User: The target is a BolA family transcriptional regulator: MSETRIAAIRQRLTDALEPSYLEVIDESHLHVGHPGAKDGKGHFRVVISSKQFKGLRPIAQHRLVYDAVADLLETDVHALSIEVR

The starting binder is a nanobody: QVQLQESGGGLVQPGGSLRLSCAASGFISDFSILSWVRQAPGEGREWVSFIVVSIGKKYYADSVKGRFTIARDNVKNTLYLLMDSLKSDDTAVYYCAKSKRGSSYLSEYYWGQGTQVTVSS

Here is the predicted structure of the unmutated complex.
Amino acid sequence: MSETRIAAIRQRLTDALEPSYLEVIDESHLHVGHPGAKDGKGHFRVVISSKQFKGLRPIAQHRLVYDAVADLLETDVHALSIEVR
Amino acid sequence: QVQLQESGGGLVQPGGSLRLSCAASGFISDFSILSWVRQAPGEGREWVSFIVVSIGKKYYADSVKGRFTIARDNVKNTLYLLMDSLKSDDTAVYYCAKSKRGSSYLSEYYWGQGTQVTVSS
């Protein structure tokens, strides 16, 4: 269920990064038709701000987001797009 | 318990190519995010590239994009960095790194010993 996955992503990001802004969007409807989508994994977009990003280049900021949700990428999330603000 | 060993560094002329390898040992079944990080003399560590193993997502620093390629051999449990069009600014010690699960702090990463890359005419 999309809402359960959104909640799980939000929980991981909140716990790890203490975001000042966080939006998690289910974009699975934009990637319809892929055979891999049959395993139930979805496509999500994350819009996030955190003080933990201060002084980091974009590669390191993206790494922190992926680190926080790494377990979900194995089971529930097929693709994650990240927008750092 | 995870040990990382880099190899493949050396001296190369500008415009040259190198392939770095990182062999992983110990607990190796949970490579979620694997990275290359470099450190030039007198400078801080700079993230070069990482791969999110479960989904195959690769990311590159702007300074190396289009010149470097990160790759993983699942069978050999080995991470590679293919470096083309090398410049003097690429001279550094290159480390491979693996995040501990759920960690956002650098002190909680497994690090290799590093391999020296020197680009000099």
């Amino acid at each position: 269920m999309s809402e359960t996955r959104i909640a799980a992503i939000r929980q991981r990001l909140t716990d790890a990064l203490e975001p000042s802004y966080l939006e998690v969007i289910d974009e699975s409807h934009l990637h319809v038709g892929h055979p891999g989508a049959k395993d139930g994994k979805g496509h999500f977009r994350v819009v996030i701000s955190s003080k933990q990003f201060k002084g980091l280049r974009p590669i390191a900021q993206h790494r922190l987001v992926y680190d926080a949700v790494a377990d979900l990428l194995e089971t529930d999330v097929h693709a994650l797009s990240i927008e750092v603000r | 318990q995870v040990q990382l060993q880099e190899s493949g560094g050396g001296l190369v002329q500008p415009g040259g190519s190198l392939r770095l390898s990182c062999a992983a040992s110990g607990f190796i079944s949970d490579f979620s995010i694997l990275s290359w990080v470099r450190q030039a003399p007198g400078e801080g560590r700079e993230w070069v590239s990482f791969i999110v193993v479960s989904i195959g997502k690769k990311y590159y620093a702007d300074s190396v994009k289009g010149r470097f390629t990160i790759a993983r051999d699942n069978v050999k449990n080995t991470l590679y960095l293919l470096m083309d069009s090398l410049k003097s600014d690429d001279t550094a010690v290159y480390y491979c790194a693996k995040s501990k699960r759920g960690s956002s702090y650098l002190s909680e990463y497994y690090w290799g010993q590093g391999t020296q890359v020197t680009v000099s005419s």

Where do they meet?

Model: All structures and outcomes here are computed predictions, untested by experiment. Numbering runs sequentially along each chain, without an antibody scheme.

The site is a target helix and its neighbouring loops. The binder's Phe50, in CDR2, lies against target Ile59, His62, Arg63 and Tyr66, while framework Trp47 covers target Ile59, Ala60 and Arg63. In CDR3, Tyr109 hydrogen-bonds to target Arg63 and Asp67. In CDR1, Asp30 sits near another acid, target Glu74.

Each step mutates the incumbent, the best binder so far, and is compared with it.

User: What is the expected effect of Ile33Val, Arg101Asn and Ser103Ile on binding?

Model: They are expected to diminish it greatly. The variant has no reliable placement on the target. Valine shortens a side chain that rested on target Tyr66 and Asp67, but the other mutations, at positions without steady contacts, may also matter.

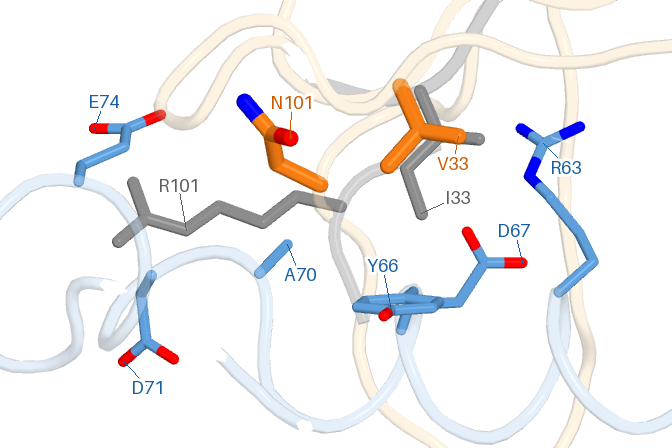
Ile33Val and Arg101Asn near target Tyr66, Asp67 and Asp71, with old side chains gray, new ones orange and target residues blue. Only one of the repeated predictions is pictured each time, with dashes for its possible hydrogen bonds; a bond that most other predictions lack is treated as absent in the text.

User: Would Ser32Ala, Lys58Pro and Ser103Pro strengthen the binder's grip?

Model: No, the predicted grip is far weaker, with no convincing bound arrangement. None of the replaced residues held the target steadily, so the prolines may be distorting the binder's backbone.

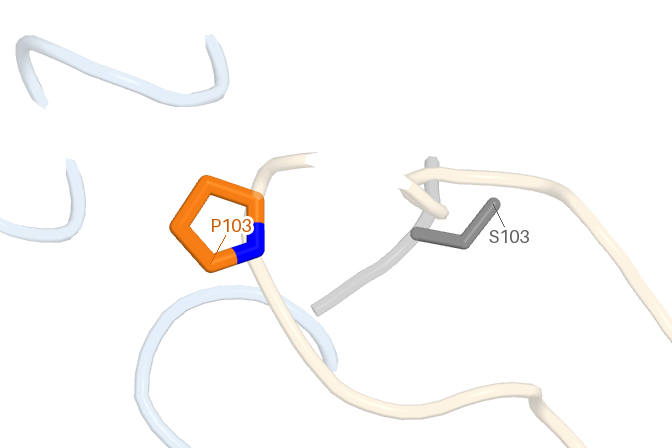
Ser103Pro overlaid on the incumbent's pose, with no target residue close enough to draw.

User: Say whether Ser54Tyr with Tyr109Arg raises binding.

Model: It doesn't; predicted binding falls sharply, and the docking becomes uncertain. Binder Ser54 lay against target Leu73 and Glu74. Arginine at 109 replaces a hydrogen-bonding partner of target Arg63 with a like charge, plausibly causing repulsion.

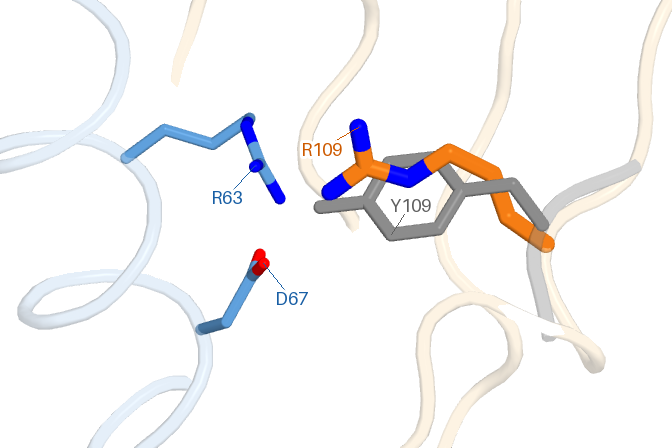
Tyr109Arg overlaid on the incumbent's pose, beside target Arg63 and Asp67.

User: Characterise the binding outcome of Lys57Thr with Ser103Pro.

Model: Impaired binding is predicted. Threonine grazes target Tyr66 just as lysine did, and binder position 103 still has no steady partner. The contacts don't explain the decline.

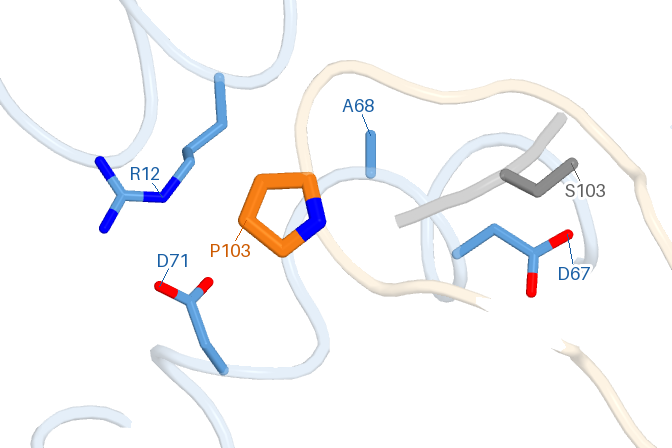
Ser103Pro near target Arg12, Asp67 and Asp71, with the incumbent overlaid on the new pose.

User: What should Lys57Met, Tyr59Leu and Ser99Asn do to binding?

Model: They are expected to have essentially no effect, so the starting design remains the incumbent. Methionine settles against target Tyr66, leucine keeps the contacts with target Ile59 and His62, and asparagine only skims the surface. Binder Ile55 loses target Leu73, perhaps offsetting any gain.

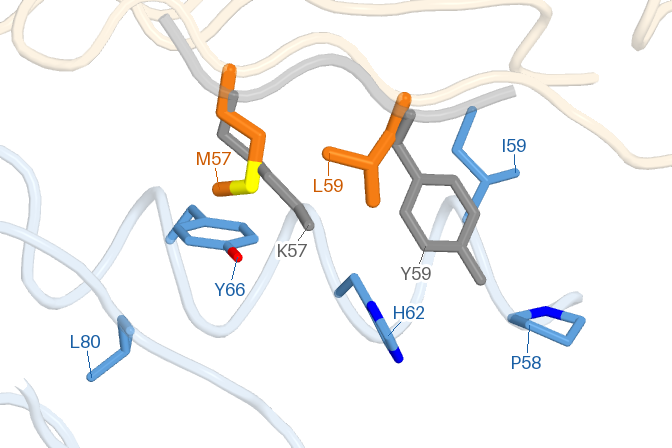
Tyr59Leu and Lys57Met beside target Ile59, His62 and Tyr66.

User: Would Ser54Arg, Tyr59Val and Gly102Lys tighten the grip?

Model: Yes, they strengthen predicted binding, and all three carry forward. Binder Arg54 gives up serine's contact with target Leu73 but hydrogen-bonds to the backbone of Glu74, an acid that binder Asp30 no longer crowds. Valine keeps target Ile59 while releasing His62, and binder Lys102 has no lasting partner. Better charge matching around target Glu74 may help, though no mutation is isolated.

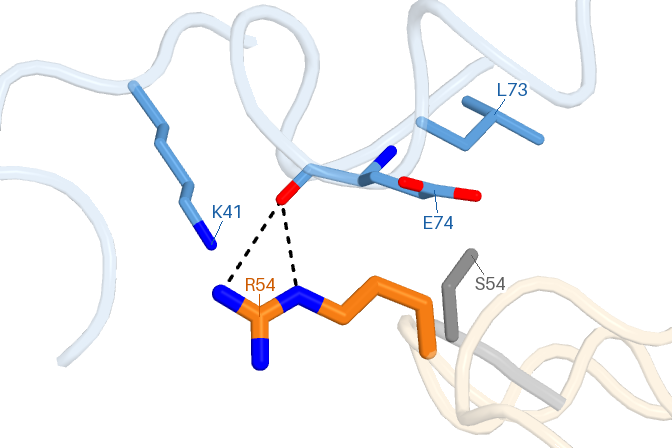
Ser54Arg beside target Lys41, Leu73 and Glu74.

User: Say whether Phe50Trp, Ser104Glu and Tyr105Lys raise binding.

Model: They don't; computed binding drops steeply, leaving no trustworthy pose. Neither CDR3 residue had a steady contact, whereas binder Phe50 fitted against the target helix, where tryptophan may be too bulky.

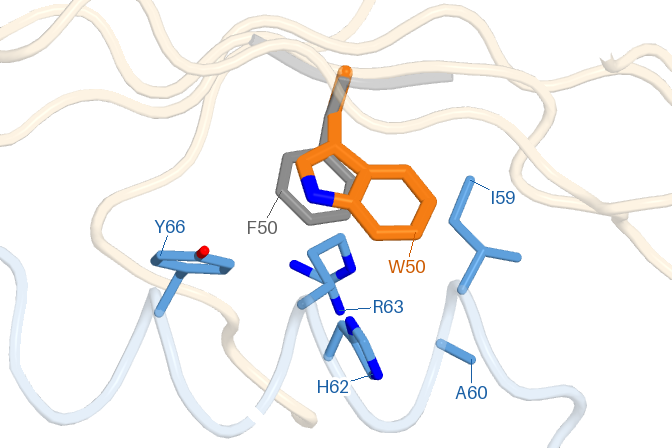
Phe50Trp overlaid on the incumbent's pose, against target Ile59, His62, Arg63 and Tyr66.

User: Characterise the outcome of Ser107Asn with Tyr109Asp.

Model: Improved binding is predicted, making this the incumbent. Binder Asp109 replaces tyrosine's packing against target Arg63 with a salt bridge. Target Asp67, previously hydrogen-bonded to that tyrosine, now bonds to binder Asn107, and binder Ser99 gains a hydrogen bond to target Arg63. The pair seems to give each target charge a suitable partner.

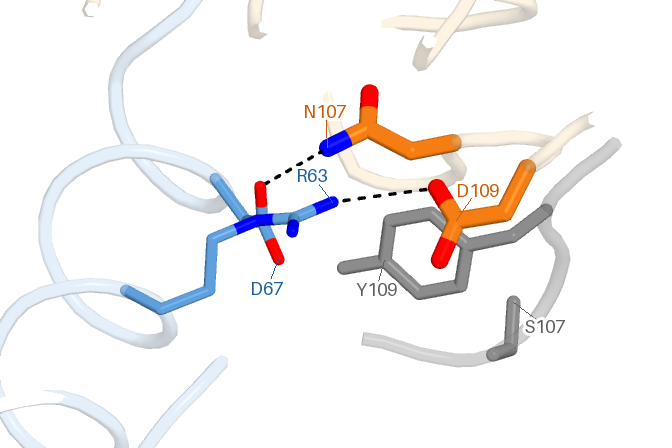
Tyr109Asp and Ser107Asn beside target Arg63 and Asp67.

User: What is the expected effect of Phe50Met with Ser104Pro?

Model: They are expected to diminish binding severely. Methionine keeps target His62, Arg63 and Tyr66 but loses Ile59, and binder Ser35 and Ser99 lose their hydrogen bonds to target Arg63. Proline, like serine, only brushes the target. A flexible chain may fill this site less well than a flat ring, although proline could share the blame.

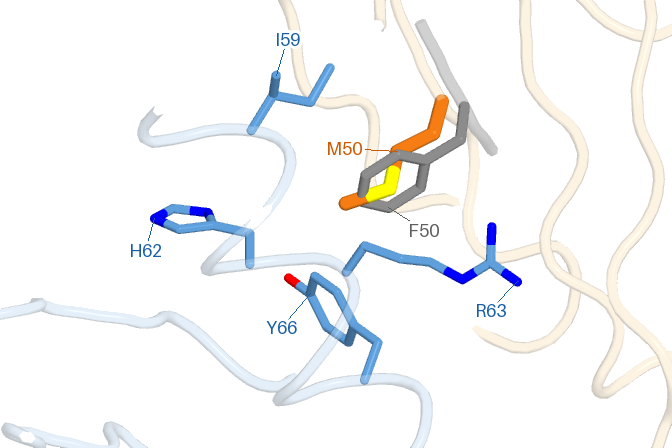
Phe50Met among target Ile59, His62, Arg63 and Tyr66.

User: Would Phe50Tyr with Val52Trp strengthen the hold?

Model: No, the modelled hold is much weaker, and no dependable complex emerges. Both original residues pressed against target Tyr66, so an added hydroxyl and a large indole may overcrowd that patch.

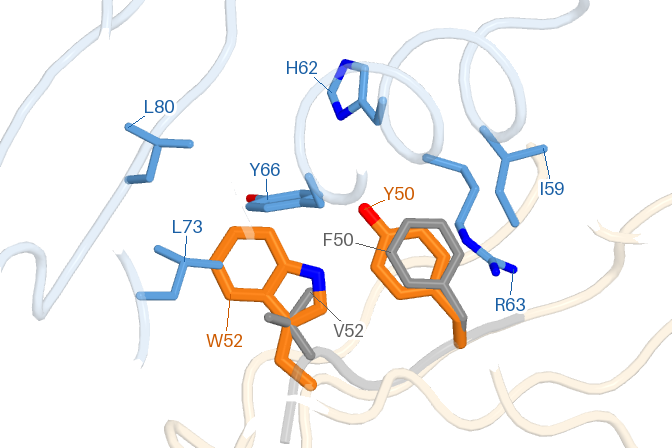
Phe50Tyr and Val52Trp overlaid on the incumbent's pose, near target His62, Tyr66 and Leu73.

User: Say whether Arg101Asp with Tyr105Phe raises binding.

Model: It doesn't; predicted binding is about flat, and the incumbent stays. Binder Arg101 formed a salt bridge with target Asp71, touched Ala70 and bonded to the Asp67 backbone. Aspartate loses all of this, while binder position 105 remains unengaged. Those contacts may be dispensable, or offset by new packing from binder Phe31 and Ile33.

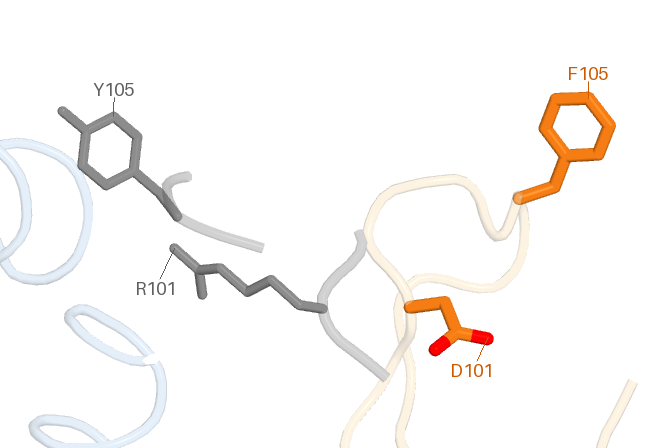
Arg101Asp and Tyr105Phe, with the incumbent overlaid on the new pose and no target residue close enough to draw.

User: Characterise the outcome of Arg101Tyr with Tyr105Gln.

Model: Heavily impaired binding is predicted. Tyrosine trades arginine's salt bridge for packing against target Asp71 and a hydrogen bond to Glu74, while glutamine finds no steady partner. Elsewhere, binder Asp109 loses its salt bridge to target Arg63, which may be the costlier change.

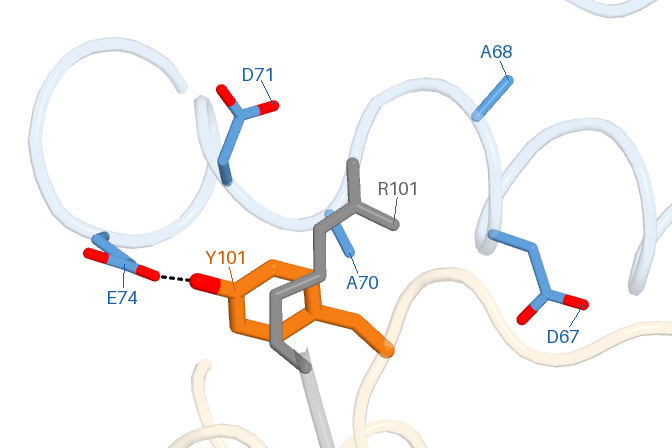
Arg101Tyr beside target Ala70, Asp71 and Glu74.

User: What should Ser99Trp with Asp109Gln do to binding?

Model: They are expected to diminish it greatly, with no clear docking position. Both original residues engaged target Arg63. Glutamine removes the complementary charge, and tryptophan may not fit where serine did.

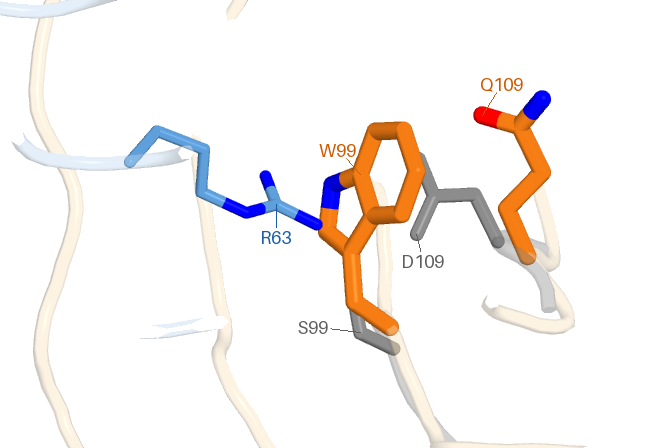
Ser99Trp and Asp109Gln overlaid on the incumbent's pose, beside target Arg63.

User: Would Ser35Glu with Ser104Tyr strengthen the grip?

Model: No, the predicted grip weakens drastically and the pose is unresolved. Binder Ser35 hydrogen-bonded to target Arg63, and binder Ser104 lightly brushed target Arg12, Ala68 and Asp71. Glutamate's charge suits arginine, but either larger side chain may lack room.

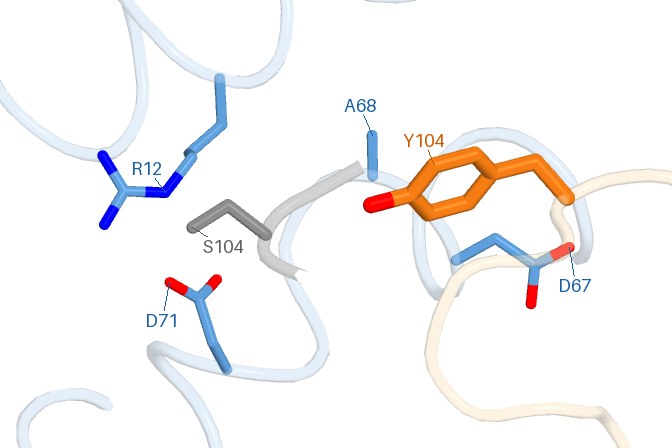
Ser104Tyr overlaid on the incumbent's pose, near target Arg12, Ala68 and Asp71.

User: Say whether Lys57Tyr with Tyr105Asp raises binding.

Model: It doesn't; it lowers modelled binding sharply. The new tyrosine meets target Tyr66 more fully than lysine did, but the binder shifts and its Ser99 lets go of target Arg63. Binder position 105 has no steady contact either way, so the contacts leave the size of the loss unexplained.

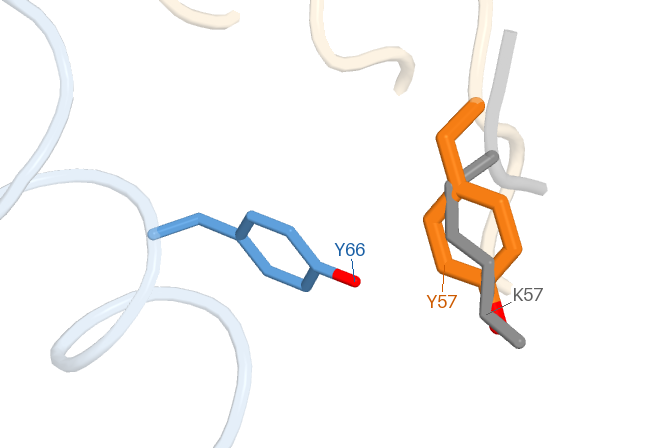
Lys57Tyr beside target Tyr66.

User: Characterise the outcome of Val59Tyr with Asp109Tyr.

Model: Strongly impaired binding is predicted. Binder Tyr59 reaches target His62 and Tyr66 instead of Ile59, and binder Tyr109 exchanges the salt bridge for hydrogen bonds to target Arg63 and Asp67. Both restore starting residues, and their neutral contacts may not compensate for the lost charge pair.

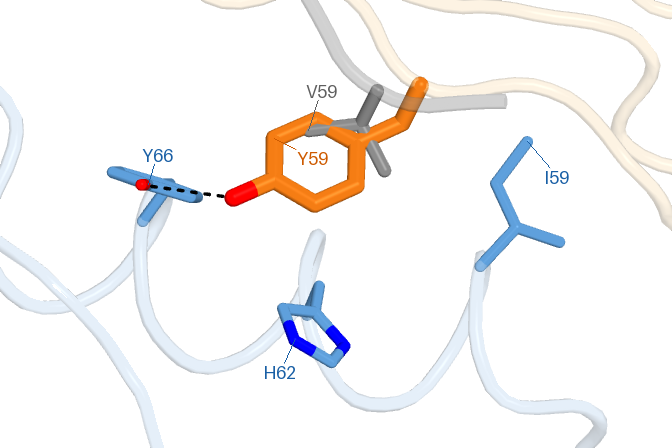
Val59Tyr beside target Ile59, His62 and Tyr66.

User: What is the expected effect of Ile33Asn, Ser99Trp and Arg101Tyr?

Model: They are expected to diminish binding severely, and the variant cannot be placed reliably. Binder Ile33 and Ser99 both met target Arg63, while binder Arg101 paired with target Asp71. Disturbing the surroundings of target Arg63 is one plausible cause.

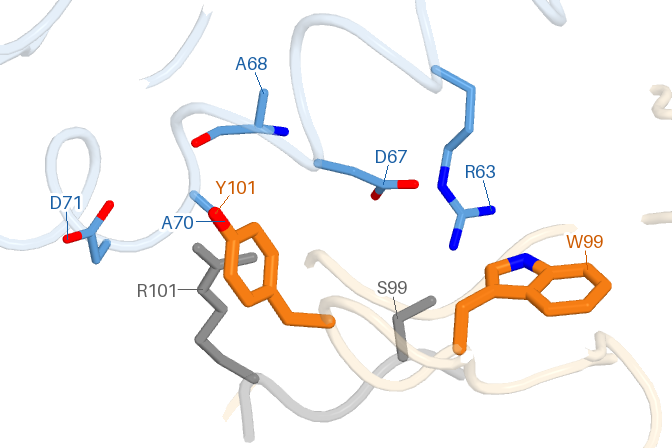
Arg101Tyr and Ser99Trp overlaid on the incumbent's pose, near target Arg63, Asp67 and Asp71.

User: Would Asp30Arg with Arg54Ser tighten the hold?

Model: Yes, predicted binding strengthens, and this becomes the incumbent. Where aspartate had no steady contact, binder Arg30 hydrogen-bonds to the backbone of target Leu73 and takes over the salt bridge to Glu74 from binder Arg54. The restored serine rests on target Leu73, and binder Phe31 and Ile33 gain packing. Position 30 may be the better place for the positive charge.

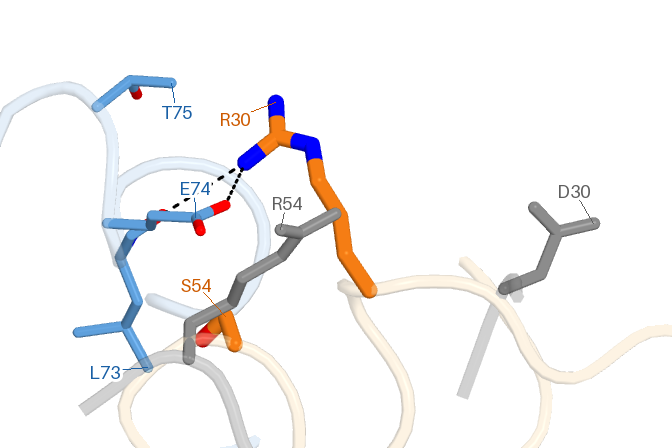
Arg54Ser and Asp30Arg beside target Leu73, Glu74 and Thr75.

User: Say whether Phe50Tyr, Ile55Leu and Asp109Ser raise binding.

Model: They don't; computed binding is far lower, with no credible bound structure. Serine cannot keep the salt bridge to target Arg63, tyrosine adds a hydroxyl to the central ring, and leucine reshapes a side chain that touched target Leu73 and Glu74. Any of these could contribute.

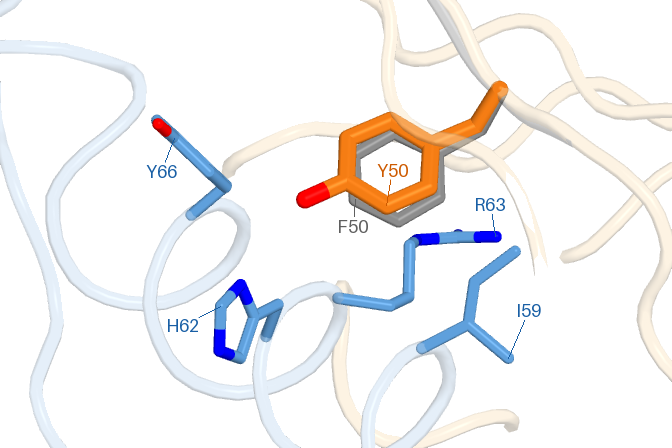
Phe50Tyr overlaid on the incumbent's pose, among target Ile59, His62, Arg63 and Tyr66.

User: Which design is best overall?

Model: The incumbent, carrying Asp30Arg, Tyr59Val, Gly102Lys, Ser107Asn and Tyr109Asp, is predicted to bind far better than the start, and its modelled interface is confident. Its sequence is: QVQLQESGGGLVQPGGSLRLSCAASGFISRFSILSWVRQAPGEGREWVSFIVVSIGKKVYADSVKGRFTIARDNVKNTLYLLMDSLKSDDTAVYYCAKSKRKSSYLNEDYWGQGTQVTVSS

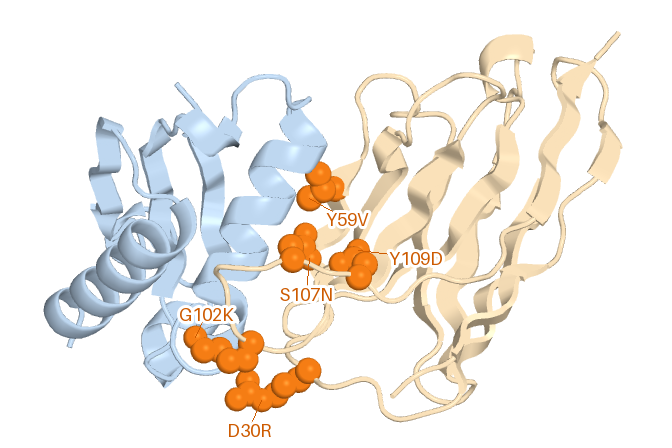
The whole final complex, with the target pale blue, the binder pale orange and side chains that differ from the start as orange spheres.

User: What does this target want from a binder?

Model: The mutations come in groups, so single-position lessons are inferences. The predictions favor a hydrophobic centre, with binder Trp47, Phe50, Val52 and Val59 covering the target helix from Ile59 to Tyr66. Around it they favor complementary charges: binder Asp109 against target Arg63, supported by the binder's small Ser35, and an arginine facing target Glu74, preferably from binder position 30. Binder Glu46 also pairs with target Arg57, though it is never varied.

An aromatic ring at binder position 105 looks worth keeping. Tyrosine there meets target Asp15 and Ala16 in the final complex, and among its replacements only the phenylalanine variant holds level.

The predictions disfavor variants that replace Phe50, remove the acid at 109, put large side chains at 35 or 99, or introduce prolines into these binder loops.